Student: The target is a bacterial cupin type-2 domain-containing protein.

Target sequence: MTNEAWVMREKDAEVIERPALRLLADGEHTGGLLGANRLSLRPGEPGTKPHYHRKSAEAFYVLDGALRMLVGAETITVERGGYVVIPSGVRHAFAAPPEIAADVLITLAPGVDRFGYFRVLPEILRGNVAPEEVERLHERYDVHFVDAPEWDSPQPAP

Starting minibinder: NKEEEEKIKIEINKLLVEKFRELLKEASEKGLSEKEVKEKYEETADKIAKKYPKNKNVDFKKYFKVASKLFNLYFAFI

Structure prediction before any mutation:
């Protein structure tokens, strides 16, 4: 184990195009203490559907714009500079609000290895992964999706 | 009977999953939103339903639950 700090500069961060993620730190980089990624959402762009994590709390710091979130049973909107910590086991989801982008630092504590999951997301979205393997990947990477009808896709206003 | 019903359900489910994954590939190539994929999927499901109009044992409402699982599974992080 190295005693060196983990330093990630923006130009060196691995980029996932869809969702637009910059991969900053995985669990292996921090001795399992933290993971961190930056997520960018266009106005109205969905982030995640409702889910929870068994192993980690997840923190959201809004760098710019605003983030619309489901937290447990409540829907909130968190503006630039806002900070939210979701305990392990708590249902959550998020998206950019309809007319404003979201730029968010997402931190997991403890850090688990998640880069493998983010790297496969584009193939899942392309339909290149069979449904049974997608299920195995969600279990492997501690992402447990649940129903929350109150969160589902926003309906257009009349 | 129950055995024939189950074979039809398995066949329909396999076909819907196959068509869903084809729509995902098209969506990725064309930049379609989840909403647009849902609309195209519903068109596909309607066409499949027309192939089985005489089989009253096929409850098409149950395939809304299958569709929801597929969308949750594949659009979980988008």
């Amino acid at each position: 184990m190295t005693n060196e700090a983990w330093v990630m500069r923006e130009k060196d961060a691995e980029v996932i195009e869809r969702p637009a993620l910059r991969l900053l730190a995985d669990g292996e980089h921090t001795g399992g203490l933290l993971g961190a990624n930056r997520l960018s959402l266009r106005p109205g762009e969905p982030g995640t559907k409702p889910h929870y994590h068994r192993k980690s709390a997840e923190a959201f710091y809004v760098l710019d714009g605003a983030l619309r979130m489901l937290v447990g049973a409540e829907t909130i909107t968190v503006e630039r500079g806002g900070y939210v910590v979701i305990p392990s086991g708590v249902r959550h989801a998020f998206a950019a609000p309809p007319e404003i982008a979201a730029d968010v630092l997402i931190t997991l504590a403890p850090g688990v290895d998640r880069f493998g999951y983010f790297r496969v997301l584009p193939e899942i979205l392309r339909g290149n992964v069979a449904p049974e393997e997608v299920e195995r990947l969600h279990e492997r990477y501690d992402v447990h999706f649940v129903d929350a009808p109150e969160w589902d896709s926003p309906q257009p206003a009349p | 009977n129950k055995e024939e019903e189950e074979k039809i359900k398995i066949e329909i489910n396999k076909l819907l999953v196959e068509k869903f994954r084809e729509l995902l590939k098209e969506a990725s190539e064309k930049g379609l939103s989840e909403k647009e994929v849902k609309e195209k999927y519903e068109e596909t499901a309607d066409k499949i339903a027309k192939k089985y109009p005489k089989n009253k044992n096929v409850d098409f409402k149950k395939y809304f639950k299958v569709a929801s699982k597929l969308f949750n599974l594949y659009f979980a992080f988008i």

All structures and binding effects here are computed predictions, not measurements.

The first mutant is F20I+N57F+F60A+A76G. Binder Phe20, Asn57 and Phe60 have no steady target contact, while Ala76, in the C-terminal tail, touches target Phe145 and hydrogen-bonds to target Lys49, backbone to backbone. How does it fare?

Tutor: It comes out far behind in the prediction, with no reliable bound position. Three substitutions lie away from the interface, so the binder's fold may suffer. The starting design remains the reference.

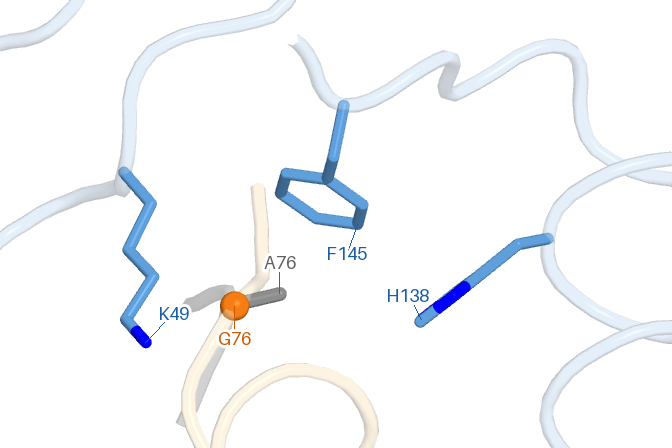
A76G near target Lys49, His138 and Phe145, with the old side chain gray, the new one orange and target residues blue. The close-ups each come from a single predicted structure, whose polar contacts are dashed; the text counts only contacts that most of the models share.

Student: What about F60A+F64Y+A76G? Binder Phe64, like Phe60 in helix 3, has no lasting target contact.

Tutor: This comes out ahead in the prediction and becomes the reference. Ala60 and Tyr64 stay off the target, and Gly76 keeps the bond to Lys49 but loses Phe145. Those contacts don't explain the gain. Since F60A and A76G are tolerated here, the previous setback probably involves F20I or N57F.

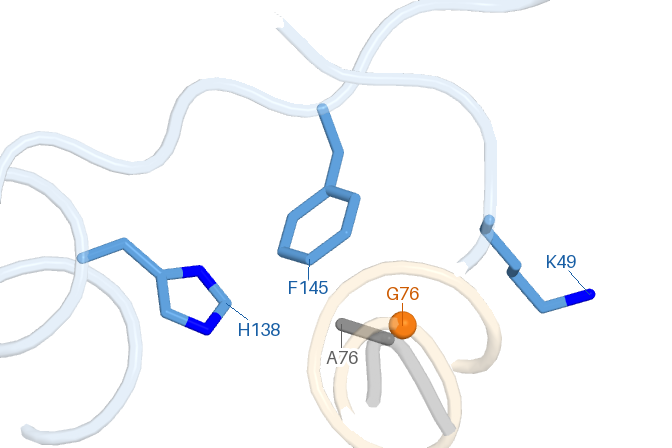
A76G beside target Lys49, His138 and Phe145.

Student: Next is F75M+F77G, in the tail. Phe75 grazes target Lys49, and Phe77 rests against target Thr48, Tyr117, Phe118 and Leu121.

Tutor: The prediction puts it ahead, so both substitutions are kept. Met75 brushes target Lys49 and Leu125, while Gly77 trades the ring's contacts for a backbone hydrogen bond to target Tyr117. Binder Asn72 also gains a hydrogen bond to target Asp147. Two consecutive glycines may let the tail bend into a closer fit, though Met75 could contribute too.

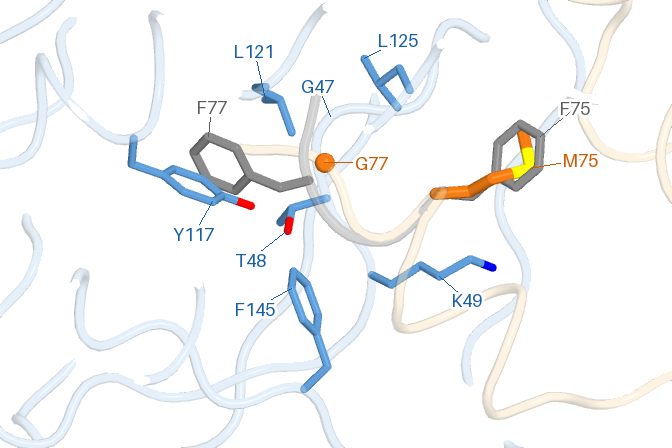
F77G and F75M among target Thr48, Lys49, Tyr117, Leu121 and Leu125.

Student: And S28A+K35Q+N72Y+Y74R? Ser28 skims target Arg126, and Lys35 has no steady contact. Asn72 meets target Phe145 and Asp147. Tyr74 lies against target Ile124, Gly127, Pro131 and Val134 and hydrogen-bonds to the Val129 backbone.

Tutor: It falls far behind, with no dependable predicted placement. I suspect Y74R, which puts a charge where an aromatic ring covered a largely nonpolar patch, but the four effects can't be separated.

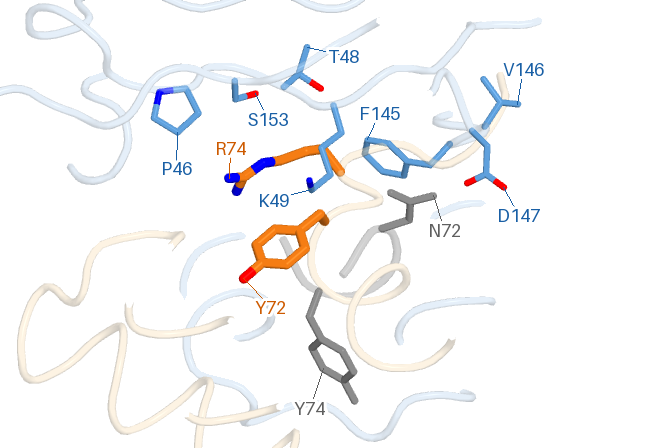
Y74R and N72Y overlaid on the reference pose, with target Lys49, Phe145 and Asp147.

Student: How about S68A+I78L? Ser68, in helix 3, grazes target Asp147. The terminal Ile78 nestles among target Pro19, Leu21, Leu39, Phe94, Phe118 and Leu121, and its backbone bonds to target Gly47 and Arg114.

Tutor: The prediction is about level, so the reference stays. Ala68 has no steady contact. Leu78 loses Leu21 and Leu121 but keeps the rest, including both hydrogen bonds, suggesting that this hydrophobic pocket accepts either isomer.

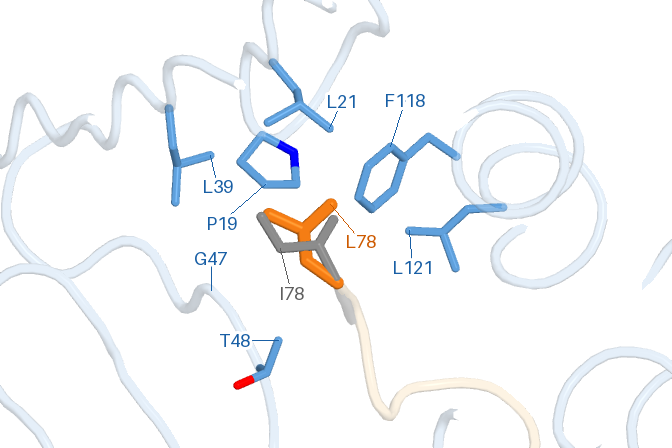
I78L among target Pro19, Leu21, Leu39, Phe118 and Leu121.

Student: Consider S28A+E42F+P53E+M75Y. Ser28, in helix 1, and Met75 have only their light contacts. Glu42 and Pro53, in helix 2, have no steady ones.

Tutor: That mutant comes out ahead in the prediction and is the new reference. Ala28 sits against target Arg126. Tyr75 leans on target Leu125 and forms a backbone hydrogen bond to Lys49. Binder Leu70 now reaches target Pro131, although binder Lys25 and Asn72 each lose a hydrogen bond. Firmer nonpolar contact may explain the gain, but Phe42 and Glu53, still off the target, could act through the fold.

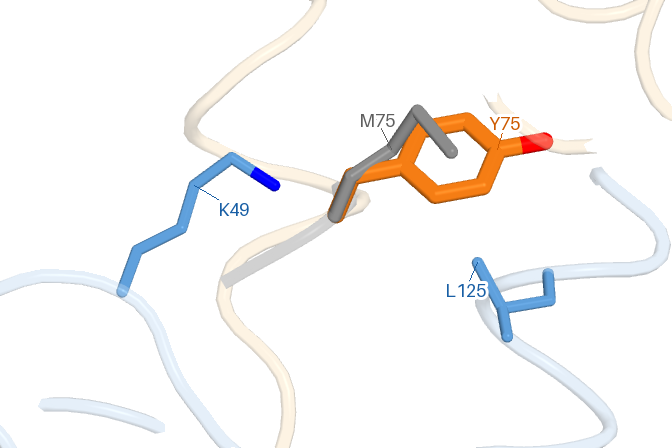
M75Y beside target Lys49 and Leu125.

Student: What happens with G76H+G77M? Through their backbones, Gly76 bonds to target Thr48 and Lys49, and Gly77 to target Tyr117.

Tutor: The prediction leaves it far behind, without a trustworthy bound arrangement. Earlier designs docked with Ala76 and Phe77, so glycine isn't an absolute requirement. The tail's present path, however, may leave little room for two large side chains.

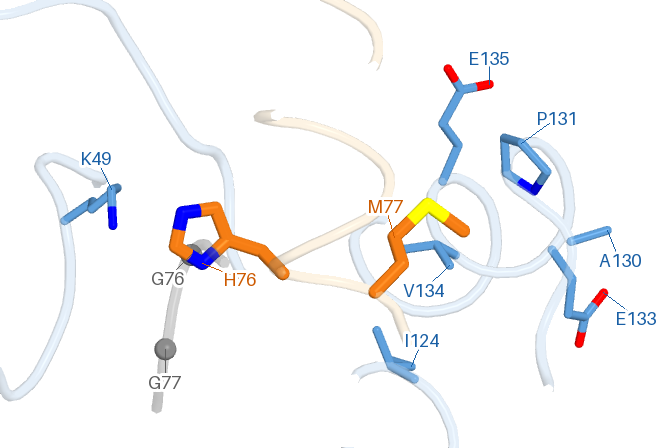
G77M and G76H overlaid on the reference pose, with target Lys49, Ile124, Pro131 and Val134.

Student: Then E34D+L70A+L73P+G76E? Glu34, in helix 2, forms a salt bridge with target Lys49. In helix 3, Leu70 touches target Pro131, and Leu73 touches Pro131, Val134 and Glu135. Gly76 has its two backbone bonds.

Tutor: It lands far behind in the prediction, and no convincing complex forms. Proline could distort the helix, alanine offers less nonpolar surface, aspartate shortens the reach to Lys49, and glutamate may crowd the tail. Any of these could matter.

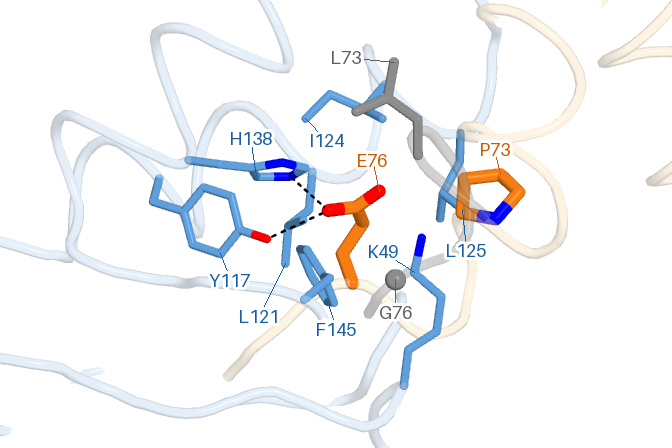
G76E and L73P with target Lys49, Tyr117, Leu121, His138 and Phe145.

Student: What of E53S+I78L? Glu53 is off the interface, and Ile78 now contacts target Pro19, Leu21, Leu39 and Phe118.

Tutor: Neither ahead nor behind in the prediction, it isn't carried forward. Ser53 stays off the target, while Leu78 keeps all four contacts and the bonds to target Gly47 and Arg114. Again, leucine seems an adequate match for the pocket.

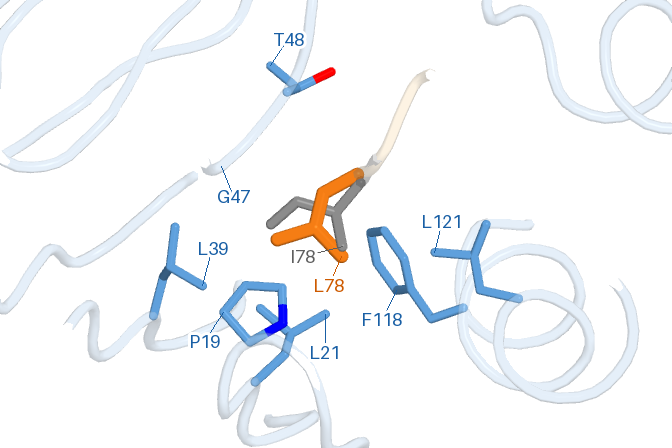
I78L surrounded by target Pro19, Leu21, Leu39 and Phe118.

Student: Now R21I+L24A+E34P. In helix 1, Arg21 hydrogen-bonds to the backbone of target Gly127 and touches Ala130, and Leu24 lies against target Leu125 and Gly127. Glu34 pairs with target Lys49.

Tutor: This comes out far behind, its predicted position uncertain. Isoleucine's side chain can't donate that hydrogen bond, alanine covers less surface, and proline can't form a salt bridge. Two separate attachment points probably weaken together.

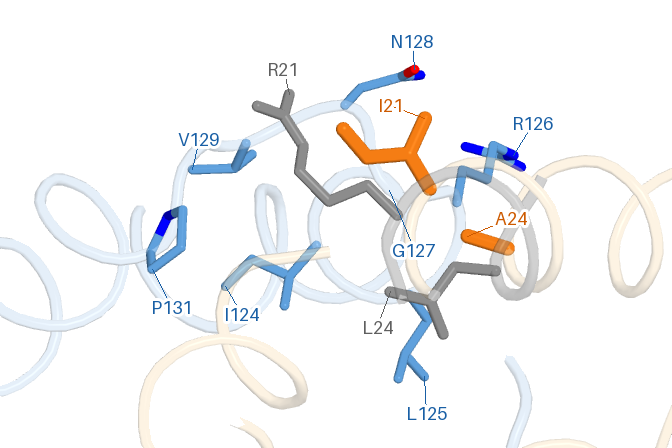
R21I and L24A overlaid on the reference pose, with target Leu125, Arg126, Gly127 and Asn128.

Student: And R21H+L24A+A28L+I78A? Arg21, Leu24 and Ala28 line the target's surface from Leu125 to Ala130, and Ile78 occupies the pocket.

Tutor: The prediction ranks it far behind and can't place it reliably. Alanine would leave much of the pocket empty, unlike leucine or isoleucine, but the three helix 1 substitutions could be just as costly.

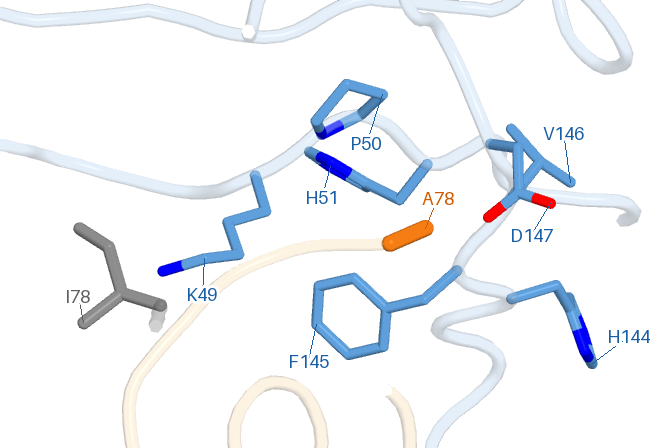
I78A overlaid on the reference pose, with target Lys49, Pro50, His51 and Phe145.

Student: How does R21Q+K25E+E34Y do? Arg21 bonds to target Gly127, Lys25 brushes target Arg126, and Glu34 makes the salt bridge.

Tutor: It trails far behind in the prediction, with no settled pose. Glutamine is shorter than arginine and may miss the backbone, while tyrosine lacks the charge that complements target Lys49. Placing glutamate near Arg126 evidently doesn't rescue the combination.

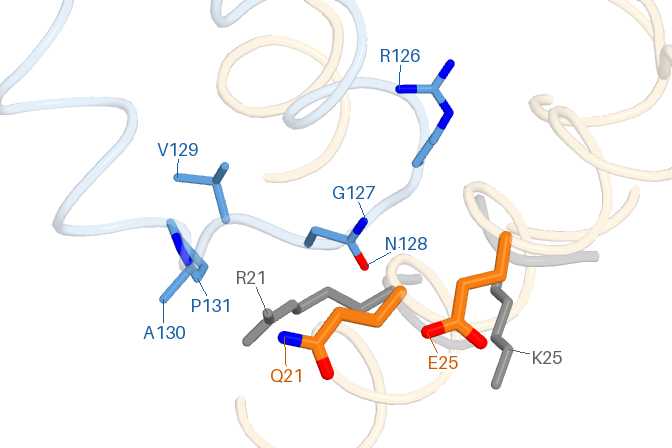
R21Q and K25E overlaid on the reference pose, with target Arg126, Gly127 and Ala130.

Student: What about R21V+L24A+L73Y? Arg21 and Leu24 flank target Gly127, and Leu73 rests on the target helix at Pro131, Val134 and Glu135.

Tutor: Here too the mutant comes out far behind, lacking a credible predicted complex. Valine and alanine likely loosen helix 1's hold, and tyrosine may be too bulky at 73. Every Arg21 replacement has fared badly, though always alongside other substitutions.

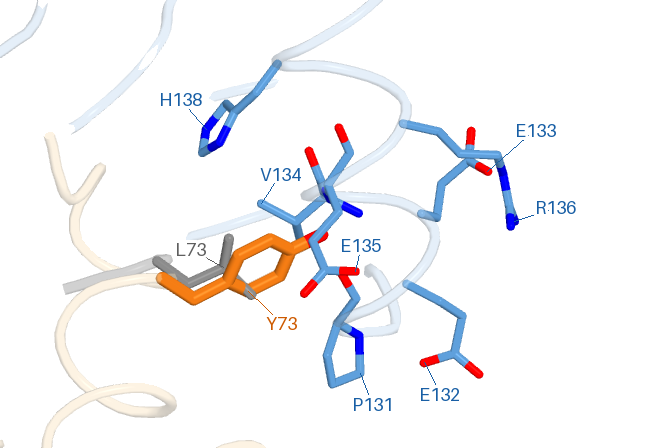
L73Y overlaid on the reference pose, with target Pro131, Val134, Glu135 and His138.

Student: Take L24A+N72F+L73F+I78L. Asn72 now only grazes target Lys49, while the binder's Leu24, Leu73 and Ile78 make the same nonpolar contacts as before.

Tutor: In the prediction it drops far behind, and its docking is unreliable. I78L was tolerated twice, so suspicion falls on the shrunken side chain at 24 or the new rings at 72 and 73. L24A recurs in mutants that do poorly, but never appears alone.

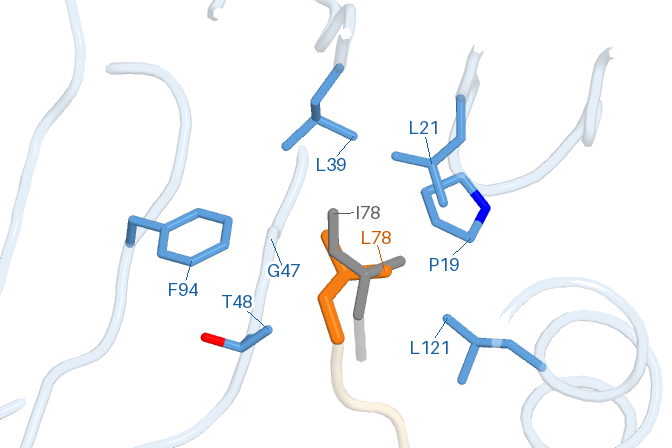
I78L near target Pro19, Leu21, Leu39, Phe94 and Leu121.

Student: And Y74F+G76V? Tyr74 covers target Ile124, Pro131 and Val134 and bonds to the Val129 backbone. Gly76 runs along target Thr48 and Lys49.

Tutor: The pair comes out far behind in the prediction, with no clear binding position. Phenylalanine keeps the ring but lacks the hydroxyl that presumably makes the Val129 bond. Branched valine may also restrict the tail, and either effect might suffice.

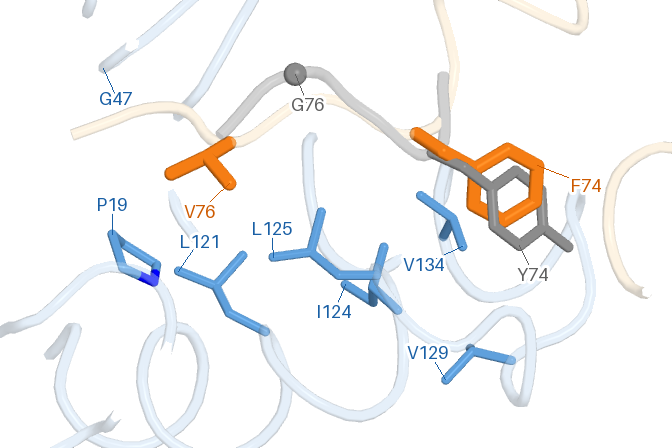
Y74F and G76V with target Gly47, Ile124, Val129 and Val134.

Student: What does A28M+G77N give? Ala28 sits against target Arg126, and Gly77 makes its backbone bond to target Tyr117.

Tutor: It ends up far behind, without a secure predicted pose. Both substitutions enlarge a small residue lying close to the target, so crowding at either site is plausible.

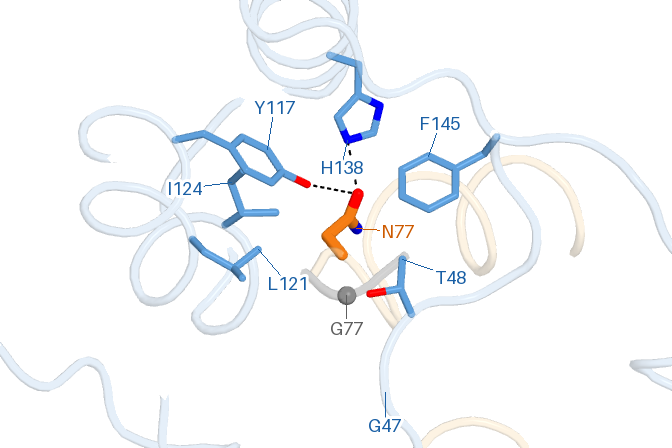
G77N among target Gly47, Thr48, Tyr117 and Leu121.

Student: Which design is best overall, then?

Tutor: The reference reached with S28A+E42F+P53E+M75Y, which also carries F60A, F64Y, A76G and F77G. It comes out far ahead of the start in the prediction, with a confidently modelled interface.

Final sequence: NKEEEEKIKIEINKLLVEKFRELLKEAAEKGLSEKEVKEKYFETADKIAKKYEKNKNVDAKKYYKVASKLFNLYYGGI

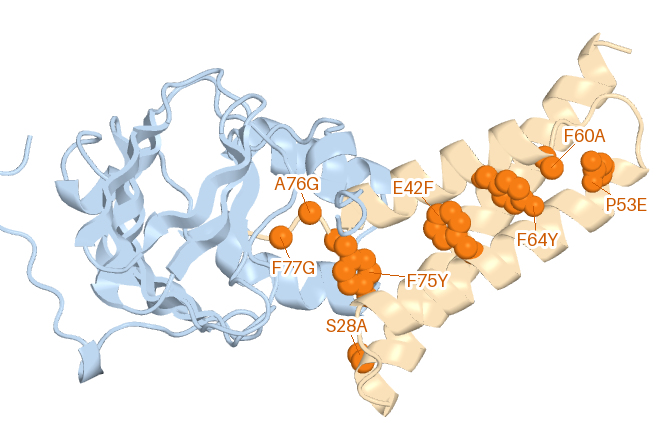
The whole final complex, with the target pale blue, the binder pale orange and side chains that differ from the start as orange spheres.

Student: What does this target want from a binder?

Tutor: The predictions favor a slender tail with a hydrophobic tip. Binder Gly76 and Gly77 make backbone bonds to target Thr48, Lys49 and Tyr117, and isoleucine or leucine at 78 fills the pocket of target Pro19, Leu21, Leu39 and Phe118. Just before them, Tyr75 covers target Leu125.

On helix 3, they favor leucines at 70 and 73 against target Pro131, and tyrosine at 74, whose ring covers nonpolar surface and whose hydroxyl can reach the Val129 backbone. On helix 1, they favor a long hydrogen-bond donor, Arg21, for target Gly127, the hydrophobic Leu24 for Leu125, and the small Ala28 beside Arg126. Acidic Glu34 complements target Lys49.

They disfavor bulk at binder positions 28, 76 and 77, rings at 72 and 73, proline at helical contacts, shrinking 24 or 78, and replacing Arg21, Glu34 or Tyr74. Every mutant carries several substitutions, so each single-position preference remains an inference.